Designing a minibinder for DNA polymerase III subunit beta

Our target was DNA polymerase III subunit beta, with this sequence: MKKTFTKVVKSVTKVRPTIAGVHYTNECIEVTDAHVAIIEDLKTPLENSFDILINLEGVPSVANYPELKRIIPTDNKNIFVINIPMLEAITKINKKELYIKLESDGTIGGQKVGEFEQLEGFKYIAFVPKYVLWLLEYAKESGQKERITIELSDSAVNPAVVHFEQPETLNTFVITPIRLRNGQL

The starting binder read: MTAEEIIEQFRREKGLTEELARQFFDTVERNGIAKLLMQIEEELPDLTHFQAFRLAVAINEEQKRREAAQ

The two are predicted to dock like this:
Amino acid sequence: MKKTFTKVVKSVTKVRPTIAGVHYTNECIEVTDAHVAIIEDLKTPLENSFDILINLEGVPSVANYPELKRIIPTDNKNIFVINIPMLEAITKINKKELYIKLESDGTIGGQKVGEFEQLEGFKYIAFVPKYVLWLLEYAKESGQKERITIELSDSAVNPAVVHFEQPETLNTFVITPIRLRNGQL
Amino acid sequence: MTAEEIIEQFRREKGLTEELARQFFDTVERNGIAKLLMQIEEELPDLTHFQAFRLAVAINEEQKRREAAQ
């Protein structure tokens, strides 16, 4: 099991025990903490129906698990190619901040972290640094050390998505932004 | 592929020894598929998460088939 899965499950074990596990079906292996979702879709579904949540201690449960596929954006038109070492460095420096803000020029705080291959109405998006580090860890666990492509909405409040093709699965990492105008920060 | 054919593929290609297979059948019978999946990941750490899951399901289905044949 990827270390990123363990981190996601641990983040909700005390707060939302009903989703505190890895969800296995005949079509996917998935995990969420309501801020991040990782969906590993089986290229060839298993023949028998299967639906179980297994916690980190190997305890199975029957859960009303959310339909994570509904939250995957399918029309994000802004294509940003992340430089993994650069985004990791700037994110680690800012690990204790409430957010990091990606601008339409491909910078965070003036530091270039990638380049847009397609820019269609995107202005900015902000993320909690912890979830960016989880994305980058998941990318490395998926064999990507230099670059990943993130698909962004023109809205600063819509989720972003990264895709990873693997030999046996099609993997999707969904990361939700933080709203900058929320005065509760 | 049948559960038996999947298990045989893991025996040929993924280091599933006769001893491990016997332990895995015992685990699924006594403790269920969730404990089996944890054991597979521990004993066969070179398997991907999907491969461990696929083997766990195959062993569970084969155990059910063998029990029904008695």

All structures here were modeled, so every binding effect is a prediction rather than a measurement.

1. We set Leu37Pro+Phe50Tyr against the starting design, our current lead, and its predicted binding was far inferior. In the binder's third helix, Leu37 had rested on target Tyr24; in its fourth, Phe50 had met target Leu42, Glu168 and Thr169. No reliable complex emerged. Proline may have disrupted the helix, though tyrosine could have contributed.

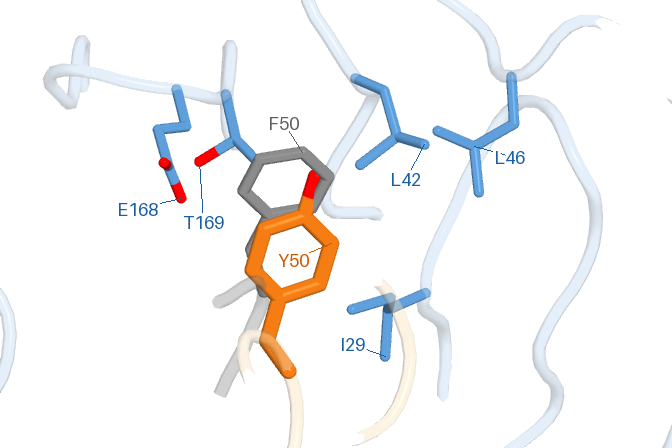
Binder Phe50Tyr near target Leu42, Glu168 and Thr169, with the old side chain gray, the new one orange and target residues blue. Only one of the repeated predictions is pictured each time, with dashes for its possible hydrogen bonds; the text goes by what most predictions agree on, which may be fewer bonds.

2. Next came Phe50Leu+Glu61Ala, predicted to bind more weakly than the current lead. The smaller leucine kept target Leu42 and Glu168 but lost Thr169, while alanine gave up the glutamate's hydrogen bond to target Asn48. Binder His49 also traded target Phe5 for Ile29. Either swap could have been responsible.

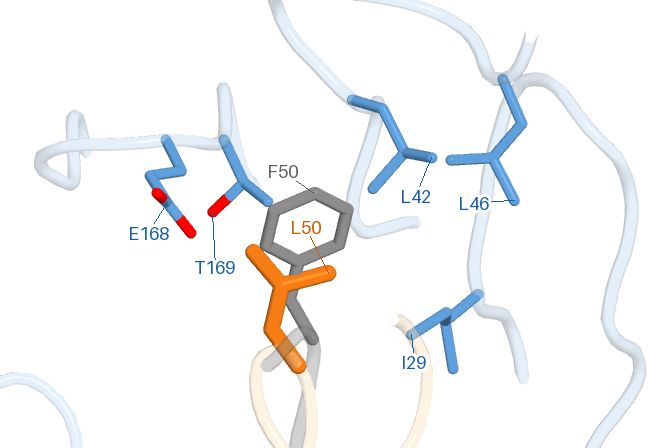
Binder Phe50Leu beside target Leu42, Glu168 and Thr169.

3. Versus the current lead, Thr48Gly+Phe53Tyr was probably a much weaker binder. Its loop residue Thr48 had only grazed target Glu168, but Phe53 had nestled among target Tyr24, Ile29, Leu46 and Phe50. The model could not place this design reliably. Perhaps a hydroxyl suited that oily pocket poorly, or glycine loosened the loop.

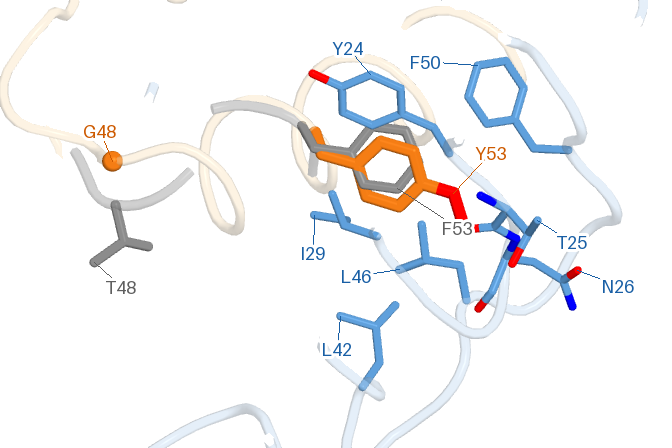
Binder Thr48Gly+Phe53Tyr with target Tyr24, Ile29, Leu46 and Phe50.

4. Leu37Phe+Val57Phe proved far inferior to the current lead in predicted binding. The leucine had touched target Tyr24, and the valine, in the fourth helix, target Leu46. With rings at both sites the binding position became uncertain, possibly through crowding.

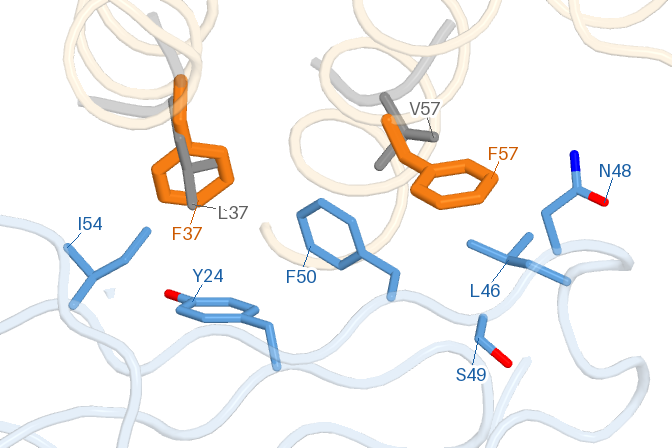
Binder Leu37Phe+Val57Phe near target Tyr24 and Leu46.

5. We evaluated Leu37Phe+Met38Arg, and it was expected to bind much more weakly than the current lead. Binder Met38 had lain against target Glu57 and Gly58, but no trustworthy arrangement remained to inspect. Suspicion fell on Leu37Phe, shared with the previous design, although it was never tested alone.

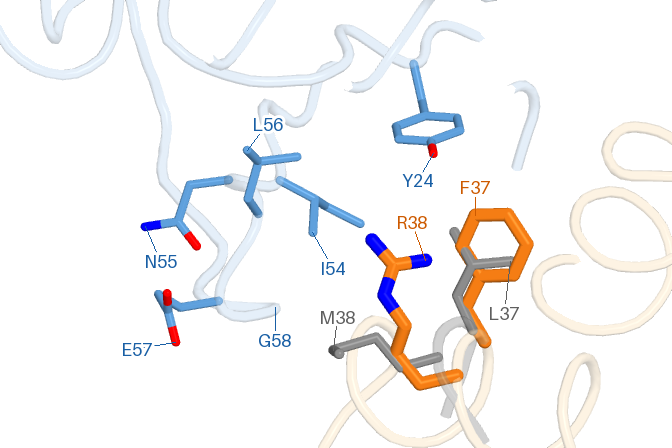
Binder Leu37Phe+Met38Arg near target Tyr24, Glu57 and Gly58.

6. Against the current lead, His49Tyr+Val57Tyr was probably the weaker binder. His49, in the binder's fourth helix, had touched target Met1, Phe5 and Tyr24, hydrogen bonding to that tyrosine, while Val57 had met target Leu46. The larger side chains may not have fitted, but without a dependable complex we could not tell.

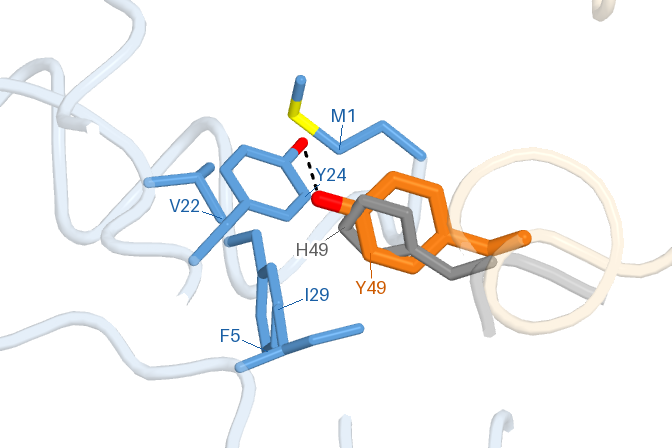
Binder His49Tyr among target Met1, Phe5 and Tyr24.

7. When Ala34Ile+Phe50Gln+Val57Phe was compared with the current lead, its computed binding was far inferior. Binder Ala34 had sat against target Ile54 and Pro60, where extra bulk might clash. The design also altered the residues facing target Leu42 and Leu46, and its uncertain placement left the blame unassigned.

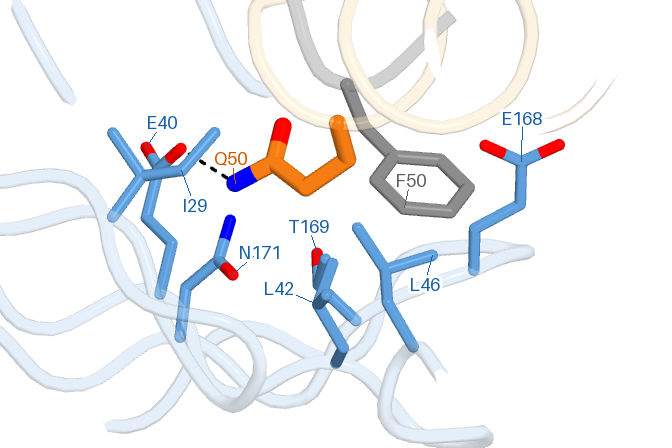
Binder Phe50Gln near target Leu42, Glu168 and Thr169.

8. We tried Ala34Val+Lys35Pro, which was predicted to bind far more weakly than the current lead. Binder Lys35 had hydrogen bonded to the backbone of target Glu57. Proline cannot donate such a bond and strains helices, while valine may have crowded target Ile54 and Pro60. No convincing complex appeared.

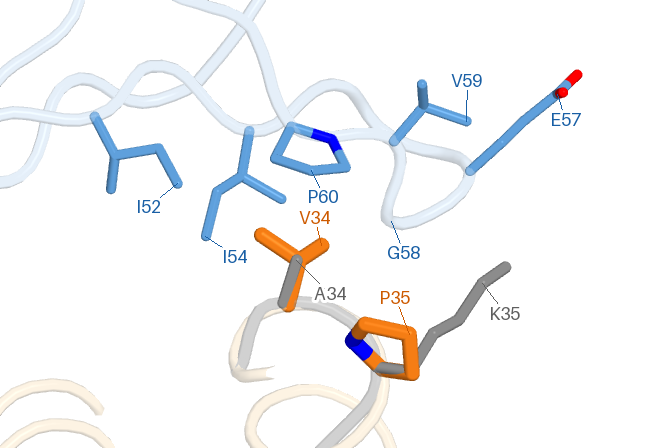
Binder Ala34Val+Lys35Pro laid onto the earlier design's pose, near target Ile54, Glu57 and Pro60.

9. Relative to the current lead, Lys35Ala+His49Tyr was probably a much weaker binder. The swaps replaced the residues that had hydrogen bonded to target Glu57 and Tyr24, and the model settled on no clear arrangement. Losing either polar anchor might have mattered.

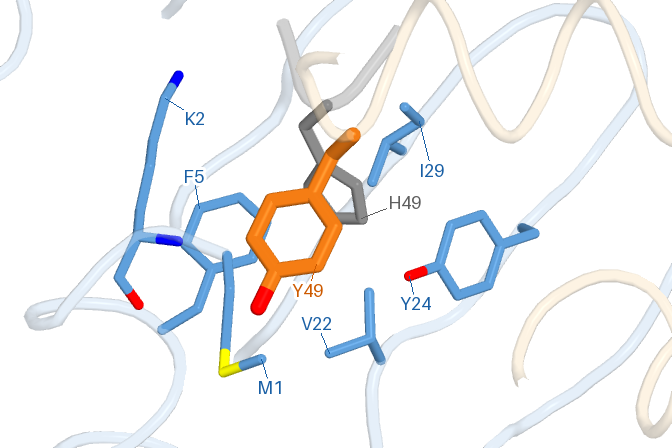
Binder His49Tyr beside target Met1, Phe5 and Tyr24.

10. We set Ile33Val+Val57Ala against the current lead, and its predicted binding was superior. Valine in the third helix preserved isoleucine's contact with target Phe50, and Ala57 met that same ring instead of target Leu46. Binder Glu61 still touched target Asn48 but lost its hydrogen bond. The contacts did not clearly explain the gain. We carried both swaps forward.

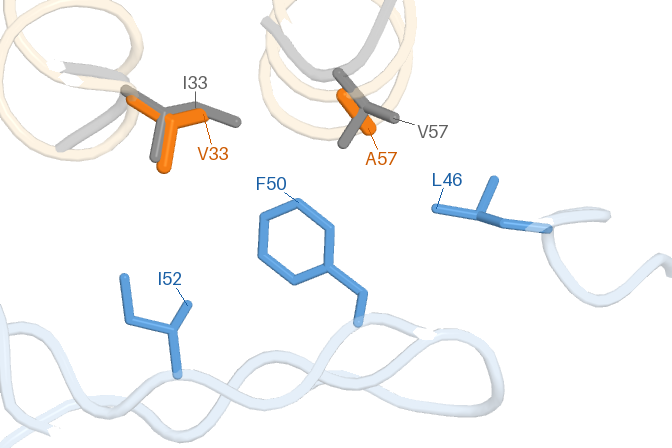
Binder Ile33Val+Val57Ala around target Leu46 and Phe50.

11. Next was Met38Lys+Asn60Tyr, expected to bind far more weakly than the current lead. Tyrosine in the fourth helix leaned on target Phe50, which asparagine had only brushed, but lysine found no lasting partner. Binder Lys35 and Glu41 lost their hydrogen bonds to the backbone of target Glu57 and Met1. The added ring may have shifted the binder, outweighing its own packing.

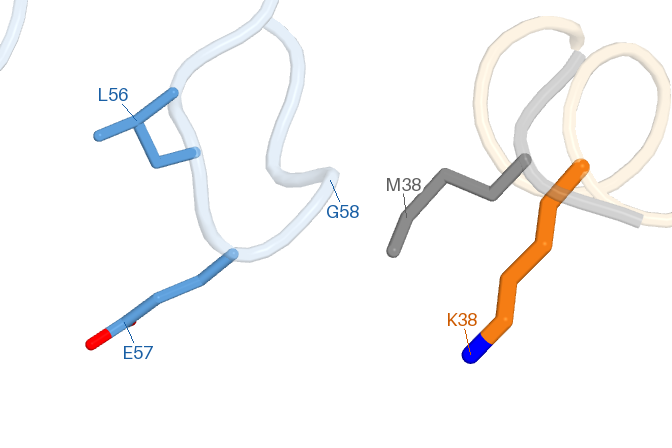
Binder Met38Lys near target Leu56, Glu57 and Gly58.

12. Versus the current lead, His49Asn+Phe50Asp was probably a much weaker binder. Histidine had faced target Tyr24 and phenylalanine target Leu42, but this design could not be positioned with confidence. Aspartate would have put a negative charge beside oily Leu42 and acidic target Glu168, a plausible liability.

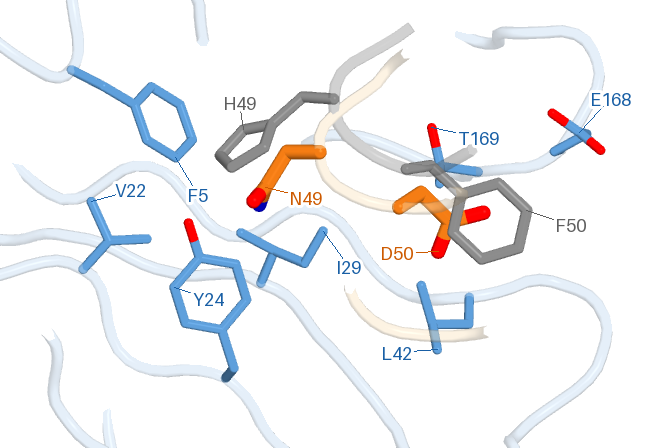
Binder His49Asn+Phe50Asp laid onto the earlier design's pose, near target Tyr24, Leu42 and Glu168.

13. His49Asn+Ala57Val proved superior to the current lead in predicted binding. Asparagine gave up histidine's contacts, instead touching target Ile29 and hydrogen bonding to target Glu40 and the Lys2 backbone, as a compact amide can. The restored valine reached target Leu46 as well as Phe50. Binder Glu41 lost its hydrogen bond to target Met1, and Glu61 left target Asn48. We kept both swaps, which also pointed to aspartate as the previous design's problem.

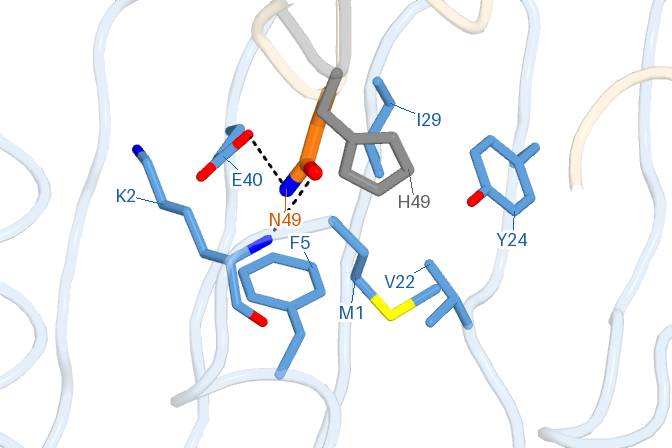
Binder His49Asn among target Lys2, Ile29 and Glu40.

14. We evaluated Lys35Pro+Asn49Ile+Phe50Leu, and it was predicted to bind much more weakly than the current lead. Proline and isoleucine could not reproduce the hydrogen bonds to target Glu57, Lys2 and Glu40, and leucine offered less surface toward target Thr169. With no credible complex, we could not separate these possible costs.

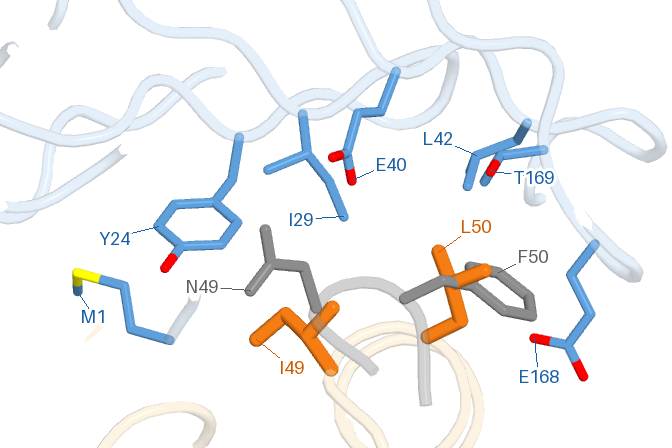
Binder Asn49Ile+Phe50Leu near target Ile29, Glu40 and Leu42.

15. Against the current lead, Val33Ile+Met38Lys+Asn60Gln was probably the stronger binder. Lysine lay along target Leu56 and Gly58, where methionine had met Glu57 and Gly58, and binder Lys35 gained contact with Gly58. Ile33 only skimmed target Phe50, less closely than valine had, and Gln60 just reached it, where asparagine had no steady partner. All the swaps were retained. Lysine was evidently tolerable, casting suspicion on Tyr60 in design 11.

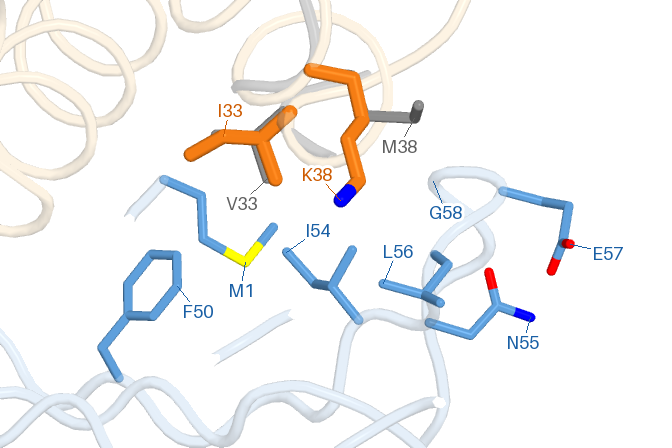
Binder Val33Ile+Met38Lys with target Phe50, Leu56 and Gly58.

16. We set Glu41Val+Phe53Trp against the current lead, and its computed binding was far inferior. Valine in the third helix nearly lost the glutamate's contact with target Met1. Tryptophan kept phenylalanine's neighbors and added a hydrogen bond to the backbone of target Thr25, while binder Val57 regained target Leu46. These contacts hardly explained so large a drop, though an oversized ring or the loosened Met1 contact might have contributed.

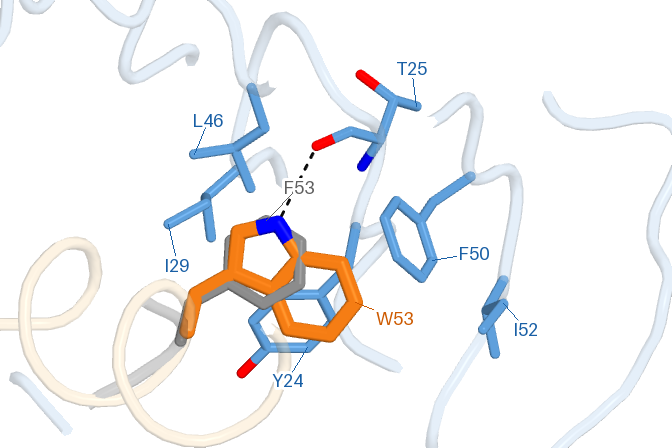
Binder Phe53Trp among target Tyr24, Thr25, Ile29, Leu46 and Phe50.

17. We evaluated Lys38Arg+Phe50Gln, which was predicted to bind more strongly than the current lead. Arginine left lysine's place on target Leu56 and Gly58, settled against Met1 and Ile54, and hydrogen bonded to Tyr24 and the backbone of Ile54 and Asn55. Glutamine preserved the contacts with target Leu42, Glu168 and Thr169, and binder Phe53 now reached Leu42 too. Arginine's branched, donor-rich tip plausibly helped, although neither swap was isolated. Both were kept, suggesting that their setbacks in designs 5 and 7 came from accompanying swaps or the different surrounding sequence.

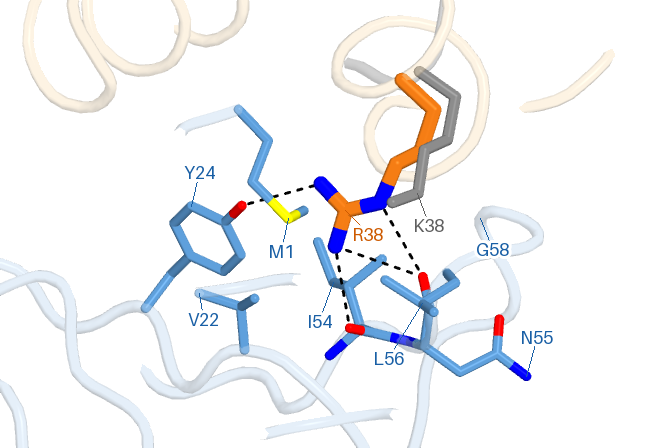
Binder Lys38Arg among target Met1, Tyr24, Ile54 and Asn55.

That was our best design overall, with a confidently modeled interface and far better predicted binding than the start. It differed by Met38Arg+His49Asn+Phe50Gln+Asn60Gln and read: MTAEEIIEQFRREKGLTEELARQFFDTVERNGIAKLLRQIEEELPDLTNQQAFRLAVAIQEEQKRREAAQ

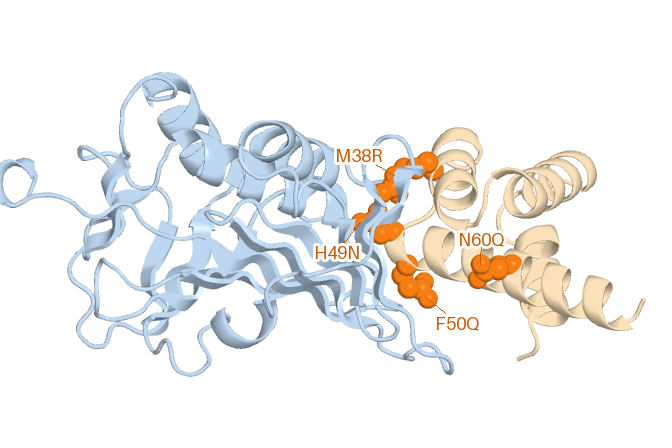
The whole final complex, with the target pale blue, the binder pale orange and side chains that differ from the start as orange spheres.

So what did this target want? The predictions favored a hydrophobic center on the binder's third and fourth helices: Phe53 in the pocket around target Tyr24, Ile29 and Leu46, Leu37 on target Tyr24, a small Ala34 against target Ile54 and Pro60, and isoleucine or valine at 33 beside target Phe50.

Around that center they favored polar side chains with the right reach: Lys35 for the target's Glu57 backbone, Arg38 for its Tyr24 and the Ile54 and Asn55 backbone, and Asn49 for its Glu40 and Lys2 backbone. Binder Glu41 stayed against target Met1, and position 50 accepted phenylalanine or neutral glutamine beside target Leu42.

The predictions disfavored designs with proline in the third helix, larger residues at binder positions 34, 37 or 53, aromatic rings at 57 or 60, tyrosine or isoleucine at 49, or aspartate at 50. Because swaps always came in groups, each of those cautions remained an inference.